# Swap by swap: a minibinder against a YdhG-like domain

The target was a YdhG-like domain-containing protein from Flavobacteriaceae.

Target sequence: MNNTDAFFEKQEEPNKSVFLFLKNFIHQYHSEITLHLKWGLPYFYFKGKPLCYLWKEKKTNEPYLSFAKGPYLHHPALIQGDRKIFKILPINPNQDINLKLIEEILDEAIKLY

Starting binder: MEKIKEVLREYGLSDLEPIVDQSSDVEIVIRRLSKAGNKYEIPAAAEAMMELFNRFLGKDPPQ

Predicted structure:
Amino acid sequence: MNNTDAFFEKQEEPNKSVFLFLKNFIHQYHSEITLHLKWGLPYFYFKGKPLCYLWKEKKTNEPYLSFAKGPYLHHPALIQGDRKIFKILPINPNQDINLKLIEEILDEAIKLY
Amino acid sequence: MEKIKEVLREYGLSDLEPIVDQSSDVEIVIRRLSKAGNKYEIPAAAEAMMELFNRFLGKDPPQ
Repeated sequence: MNNTDAFFEKQEEPNKSVFLFLKNFIHQYHSEITLHLKWGLPYFYFKGKPLCYLWKEKKTNEPYLSFAKGPYLHHPALIQGDRKIFKILPINPNQDINLKLIEEILDEAIKLY
Repeated sequence: MEKIKEVLREYGLSDLEPIVDQSSDVEIVIRRLSKAGNKYEIPAAAEAMMELFNRFLGKDPPQ
């Protein structure tokens, strides 16, 4: 089992199911998306460049996707906060995952590459 | 080189500042910072390395 698989296996519910779903969903979304463990985080690359990483909020434990092309992504669901580059999409682990929303953001992000 | 240290402080990575003094070559320093950042399991390293590569090398962090 590689380090990336170990990351996902050690996650606790309700986050584990969300993380595993997002791993497969994003990895299969486009043939040029690759998944790596970078700086301890599952980090998706598109065409060899950073696309987004998957993590969770320290205080709330809520999952989120963080997109590297934040300055060029203007989707209203994305939150910049205090970040200079990345924008995040929070994901509620206790509700159905909004696939349409994630697809809209991924479509916009992929066009930037 | 002082601007690189400023970025590290901004992201809470002050422990990595001694690496900046190891070389006068900016690319060597940033690549060493990226490798050292792999020891942290926090998003700050990911975001700091994106800024360092973009700002000082004009490229994205490698896979």

The structures and the effect of each swap were inferred from computer predictions, not measured.

## Variant 1: p.Asn54Ile

Asn54, in the binder's fourth helix, only grazed the target's Ile85. Following p.Asn54Ile, predicted binding was essentially unaltered, so the starting design remained the reference, the best design so far. The isoleucine found no lasting partner, which suggests it sat too far out for extra hydrophobicity to pay.

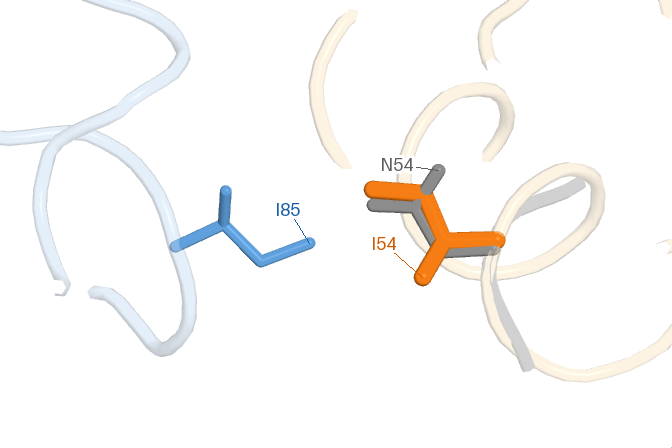
The p.Asn54Ile swap beside target Ile85, with the old side chain in gray, the new one in orange and the target in blue. Each close-up shows one of several predicted models, with close polar atoms joined by dashes; a bond that most other predictions lack is treated as absent in the text.

## Variant 2: p.Ala46Val

Ala46, also in helix 4, rested against target Trp39 and Tyr53. With valine there, the complex was predicted to be about as stable as before, and the swap was dropped. Val46 additionally reached target Leu41 and Tyr43, but binder Pro61 lost contact with Trp39, so gain and loss may have cancelled.

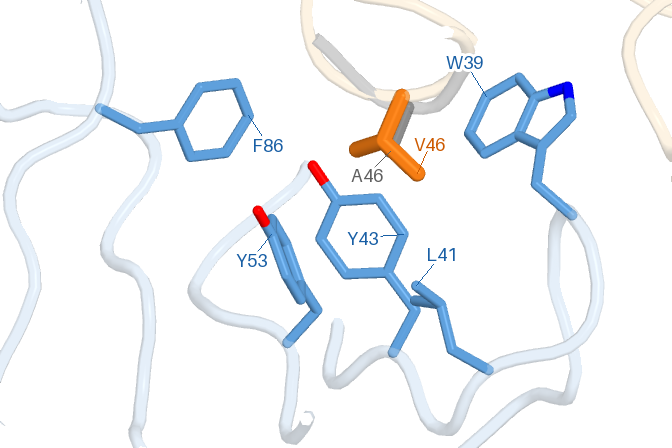
The p.Ala46Val swap among target Trp39, Leu41, Tyr43, Tyr53 and Phe86.

## Variant 3: p.Met50Gln

Met50 in helix 4 lay against target Pro50, Ile85 and Phe86. Consider p.Met50Gln, which improved modelled binding and became part of the reference. Glutamine kept the contacts with Ile85 and Phe86 but left Pro50, and binder Glu47 lost its salt bridge to target Arg83. Those losses don't explain the gain, although an amide might suit a partly exposed position.

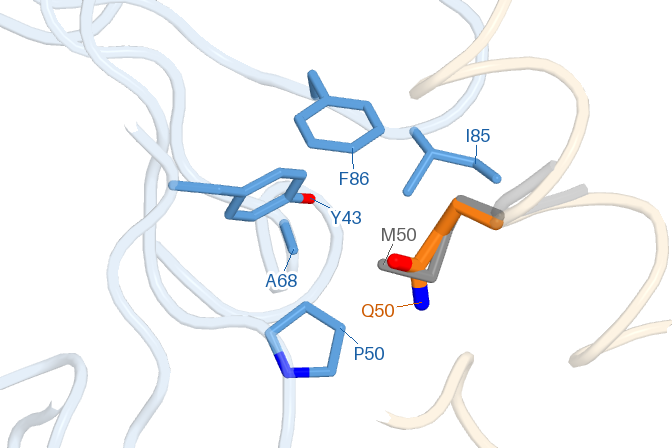
The p.Met50Gln swap near target Pro50, Ile85 and Phe86.

## Variant 4: p.Arg55Lys

Arg55 in helix 4 had no persistent contact with the target. Following p.Arg55Lys, predicted binding was sharply reduced, and arginine stayed. The binder could no longer be placed reliably on the target. Interface contacts offer no explanation; perhaps arginine supported the binder's own fold in a way lysine could not.

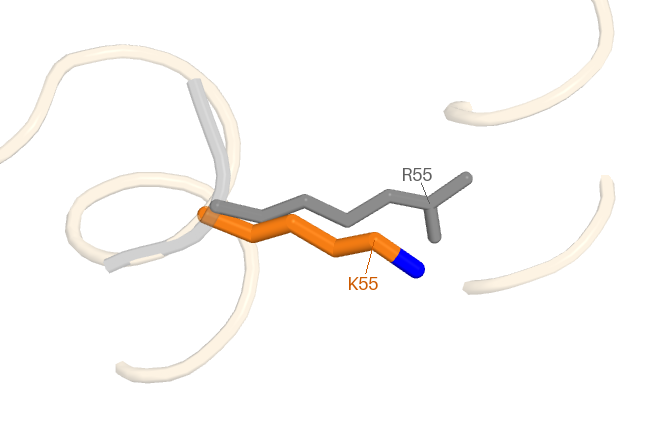
The p.Arg55Lys swap, with no target residue near enough to draw.

## Variant 5: p.Asp60Arg

Asp60, in the binder's C-terminal loop, touched target Pro50 and formed a salt bridge with target Lys69. Once the binder acquired p.Asp60Arg, the complex was expected to be far less stable, so the reference stood. No trustworthy binding mode emerged. Putting a long, positive side chain next to a lysine plausibly turned attraction into repulsion.

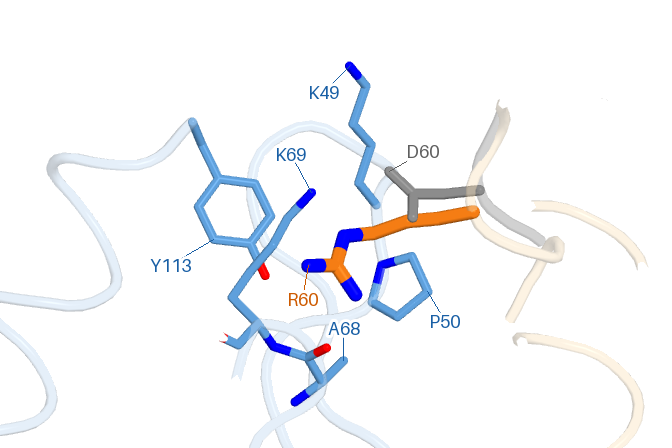
The p.Asp60Arg variant laid onto the reference pose, near target Lys49, Pro50 and Lys69.

## Variant 6: p.Ser34Val

Ser34 in helix 3 made a backbone hydrogen bond to target Trp39. Its replacement with valine greatly worsened computed binding and was discarded. The bound arrangement became uncertain. Valine has the same backbone groups, but its branched, nonpolar side chain may have disturbed the local geometry that presented them to the tryptophan.

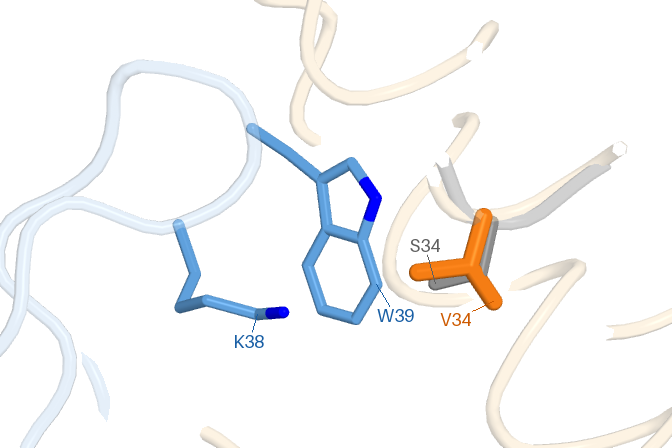
The p.Ser34Val variant overlaid on the reference pose, beside target Lys38 and Trp39.

## Variant 7: p.Ala45Met

Ala45 in helix 4 touched target Trp39. Following p.Ala45Met, predicted binding was enhanced, and the swap joined p.Met50Gln in the reference. Met45 met the same tryptophan, and its long, flexible side chain probably covered more of the indole ring. Two gains elsewhere may also have helped: binder Tyr40 made a backbone-to-backbone hydrogen bond with target Gly40, and binder Glu41 formed a salt bridge with target Lys10.

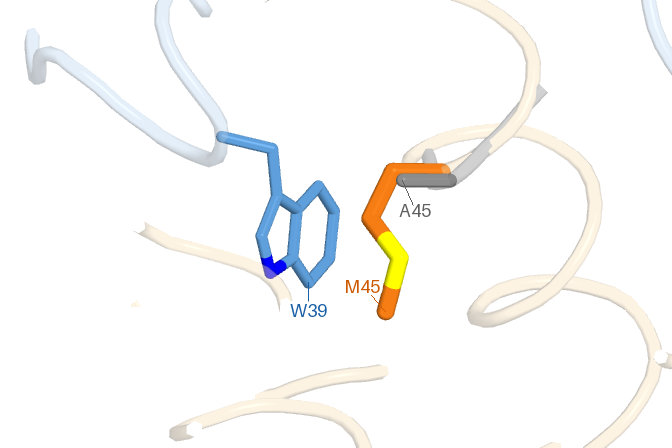
The p.Ala45Met swap next to target Trp39.

## Variant 8: p.Gly37Ala

Gly37, in the loop after helix 3, just brushed target Trp39. With p.Gly37Ala in the binder, the modelled complex was much less stable, so glycine was retained. There was no dependable structure from which to read new contacts. Glycine allows backbone angles that strain other residues, and this turn may have needed them, or simply lacked room for a methyl group.

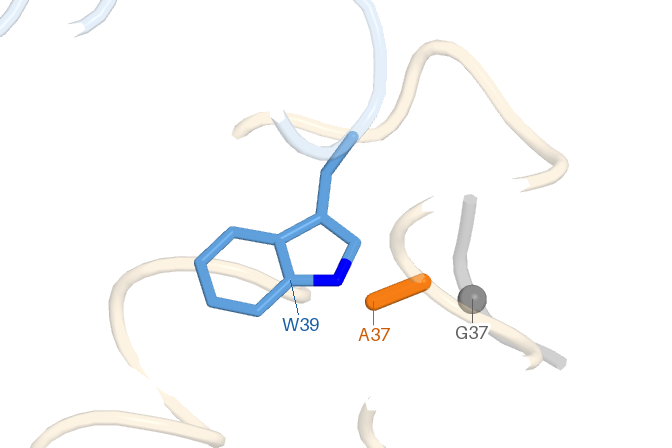
The p.Gly37Ala variant superimposed on the reference pose, beside target Trp39.

## Variant 9: p.Ser34Thr

Binder Ser34 still offered its backbone hydrogen bond to target Trp39. Consider p.Ser34Thr, which worsened predicted binding and was not kept. Threonine preserved that bond and leaned on Trp39, and new contacts appeared with target Tyr43, Lys49 and Ile85. However, the bond between binder Tyr40 and target Gly40 disappeared. Both threonine and valine branch at the beta carbon, so branching may have been the problem, with the hydroxyl softening the penalty.

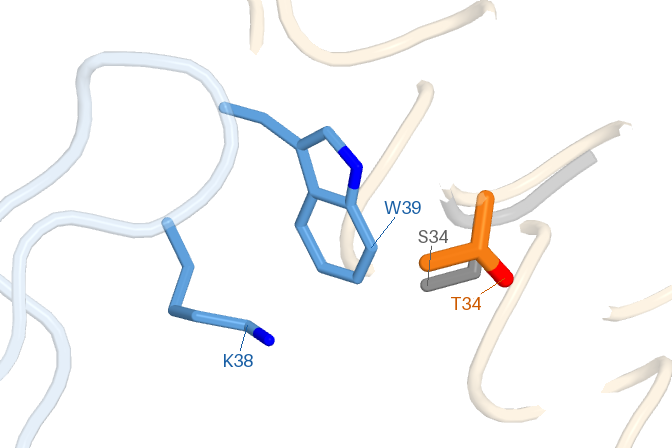
The p.Ser34Thr swap beside target Lys38 and Trp39.

## Variant 10: p.Pro61Leu

Pro61, in the binder's tail, sat against target Pro50. Following p.Pro61Leu, computed binding fell steeply, and the reference was unchanged. Leucine contacted target Lys38, Trp39 and Tyr43 instead, and binder Gln63 gained a hydrogen bond to target His36. Meanwhile, binder Asn38, Tyr40 and Glu41 lost interactions with the target's Trp39–Gly40 loop. Losing proline's rigidity, or accommodating leucine's bulk, may have unsettled the fit around that loop.

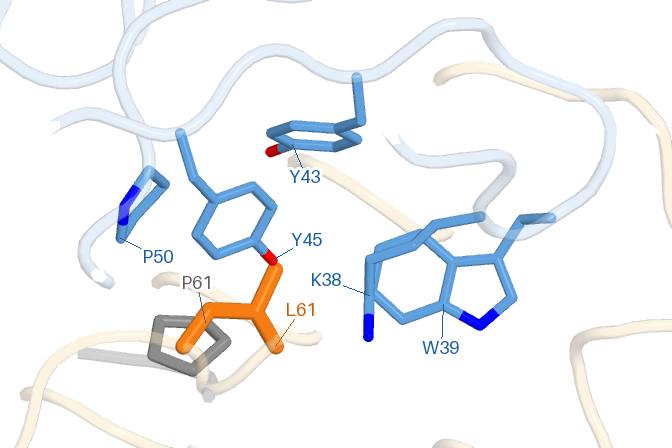
The p.Pro61Leu swap among target Lys38, Trp39, Tyr43, Tyr45 and Pro50.

## Variant 11: p.Glu47Met

Glu47 in helix 4 hydrogen-bonded to target Tyr53 and lay against target Phe86. When the binder took on p.Glu47Met, the complex was predicted to be far less stable, and the swap was rejected. The binder's position was left in doubt. Methionine can cover an aromatic ring but is a poor substitute for a carboxylate as a hydrogen-bond acceptor, so the polar interaction probably mattered.

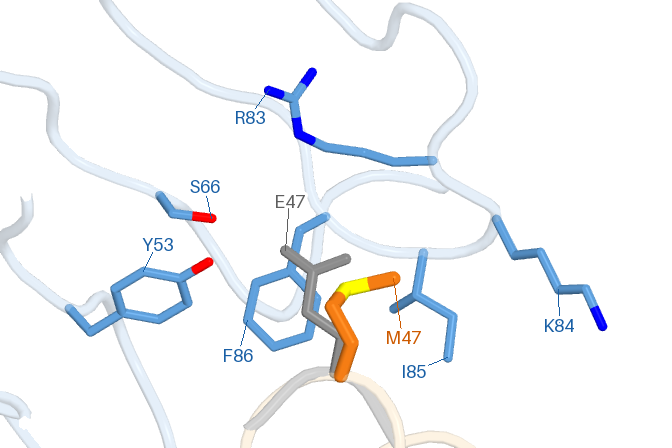
The p.Glu47Met variant laid onto the reference pose, near target Tyr53, Arg83 and Phe86.

## Variant 12: p.Glu10Lys

Glu10 in helix 1 formed a salt bridge with target Lys84. Reversing its charge with p.Glu10Lys greatly weakened modelled binding, so glutamate stayed. The new lysine sat close to Lys84, and binder Glu47 lost its hydrogen bond to target Tyr53. Repulsion between like charges was the likely cause, possibly shifting helix 4 as well.

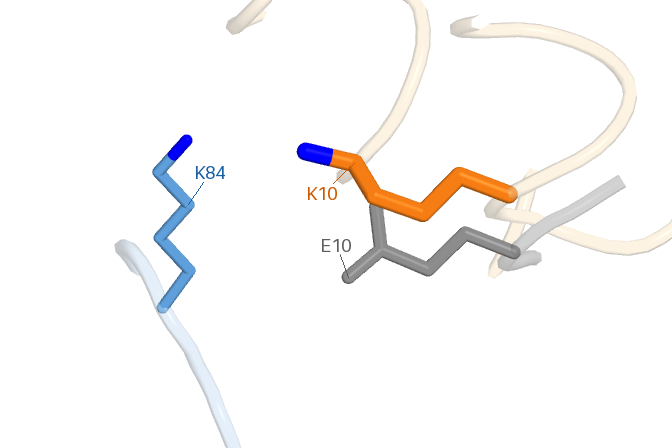
The p.Glu10Lys swap beside target Lys84.

## Variant 13: p.Gln50Tyr

Binder Gln50 rested on target Ile85 and Phe86. Following p.Gln50Tyr, predicted binding was about the same, and glutamine remained in the reference. Tyrosine kept both partners and added target Pro50 and Ala68, while binder Glu47 regained its salt bridge to target Arg83. More contacts again brought no clear benefit. Glutamine and tyrosine both have a hydrogen-bonding tip that methionine lacks, which may have mattered more than size.

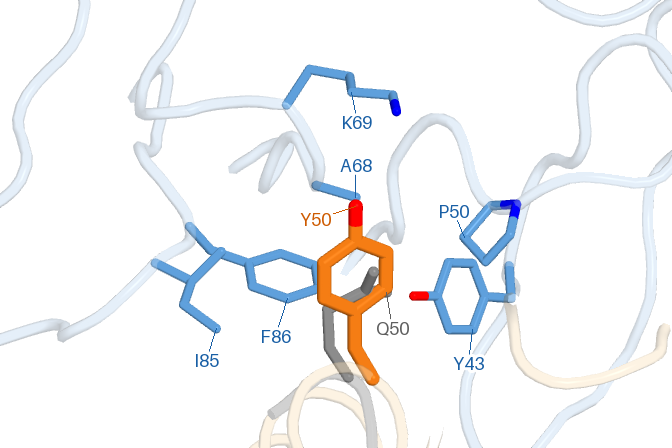
The p.Gln50Tyr swap among target Pro50, Ala68, Ile85 and Phe86.

## Variant 14: p.Asp60Gly

Binder Asp60 still touched target Pro50 and paired with target Lys69. With glycine in its place, the complex was expected to be much less stable, and the swap was set aside. Gly60 only skimmed Pro50 and could form no salt bridge. Together with the arginine variant, this suggested that the carboxylate itself was useful, although glycine may also have loosened the tail.

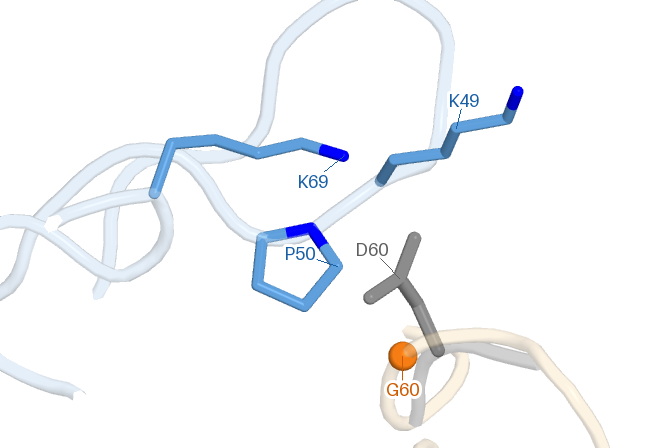
The p.Asp60Gly swap near target Lys49, Pro50 and Lys69.

## Variant 15: p.Glu51Tyr

Glu51 in helix 4 lay along target Lys84 and formed a salt bridge with it. Consider p.Glu51Tyr, which worsened computed binding and was left out. Tyrosine contacted target Lys84 and Ile85, and binder Tyr11 also reached Lys84, but this packing apparently could not replace the charge pair. Binder Asn38, Tyr40 and Glu41 each lost a polar contact too.

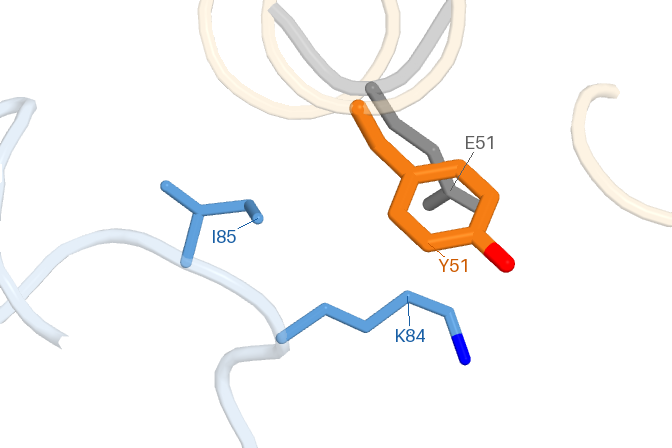
The p.Glu51Tyr swap beside target Lys84 and Ile85.

## Variant 16: p.Ala46Glu

Binder Ala46 presented its methyl group to target Trp39 and Tyr53. Following p.Ala46Glu, predicted binding was severely reduced, and alanine was kept. No convincing docked arrangement was found. Since valine had been tolerated, the likely trouble was forcing a longer, charged side chain into an aromatic patch, where it would have to shed its water.

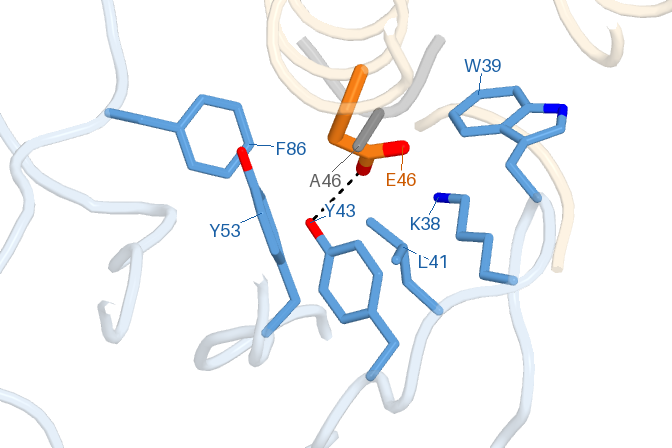
The p.Ala46Glu variant overlaid on the reference pose, among target Trp39, Leu41, Tyr43 and Tyr53.

## Variant 17: p.Ile42Pro

Ile42, at the start of helix 4, made only glancing contact with target Trp39 and Leu41. Once the binder acquired p.Ile42Pro, the complex was predicted to be far more stable, and this variant became the reference.

Pro42 nestled against target Gly40, Leu41 and Trp55, and binder Pro43 also reached Leu41. Binder Glu41 switched its salt bridge from target Lys10 to Lys58, while binder Asn38 and Tyr40 lost hydrogen bonds to the target's backbone. Proline suits the first turn of a helix, where its missing amide hydrogen costs little. It probably stiffened this junction and seated it more closely on the hydrophobic surface.

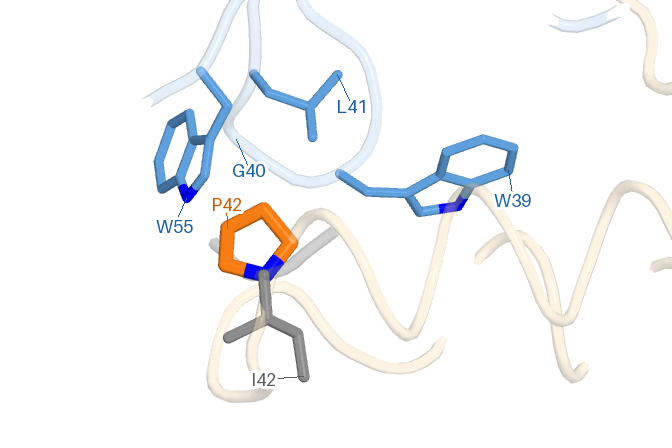
The p.Ile42Pro swap among target Trp39, Gly40, Leu41 and Trp55.

## Variant 18: p.Asn38Asp

Asn38, in the loop before helix 4, now only lightly touched target Trp39 and Gly40. Changing it to aspartate worsened modelled binding, so the reference held. Asp38 still grazed Trp39, but binder Pro43 lost contact with target Leu41 and Tyr53. Adding a charge and removing a hydrogen-bond donor may have reshaped the loop and nudged the helix.

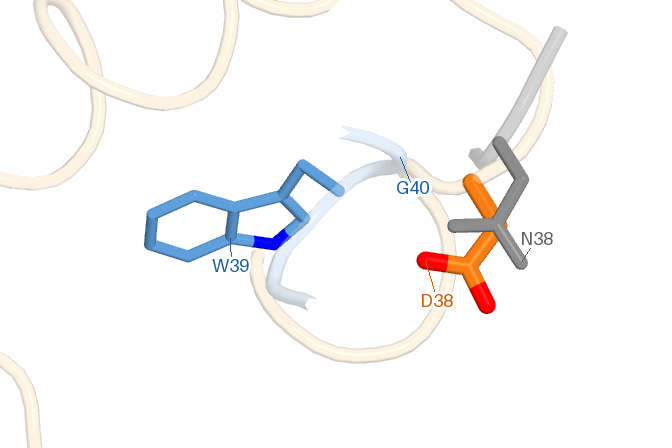
The p.Asn38Asp swap beside target Trp39 and Gly40.

## The final design: p.Ile42Pro + p.Ala45Met + p.Met50Gln

Variant 17 was the best overall. It had a confidently modelled interface and was predicted to bind far better than the starting design.

Final binder: MEKIKEVLREYGLSDLEPIVDQSSDVEIVIRRLSKAGNKYEPPAMAEAMQELFNRFLGKDPPQ

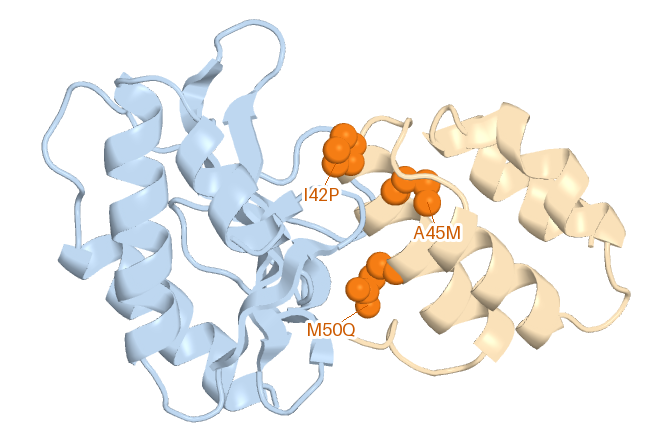
The whole final complex, with the target in pale blue, the binder in pale orange and the side chains of p.Ile42Pro + p.Ala45Met + p.Met50Gln as orange spheres.

## What this target wants from a binder

The predictions favored a nonpolar helix face against target Trp39, Leu41, Tyr53 and Trp55. Binder Pro42 and Pro43 covered Leu41 and Trp55, Met45 and Met49 lay on Trp39, and position 46 suited a small hydrophobic residue. At binder position 50, next to target Ile85 and Phe86, glutamine did better than methionine, and tyrosine matched glutamine.

Around that patch, they favored acidic binder residues: Glu10 and Glu51 for target Lys84, Glu47 for target Tyr53, and Asp60 beside target Pro50, although its salt bridge to Lys69 was not among the final contacts. Binder Glu41 paired with target Lys58, and binder Pro62 and Gln63 engaged target His36, Lys38 and Tyr45, but those positions were never varied.

The predictions disfavored removing or reversing the tested acidic charges, putting glutamate at binder position 46, and beta-branching at position 34. They also favored keeping binder Gly37, Asn38, Arg55 and Pro61, probably for the shape these residues maintained, since even conservative swaps at the first three were costly despite little or no target contact.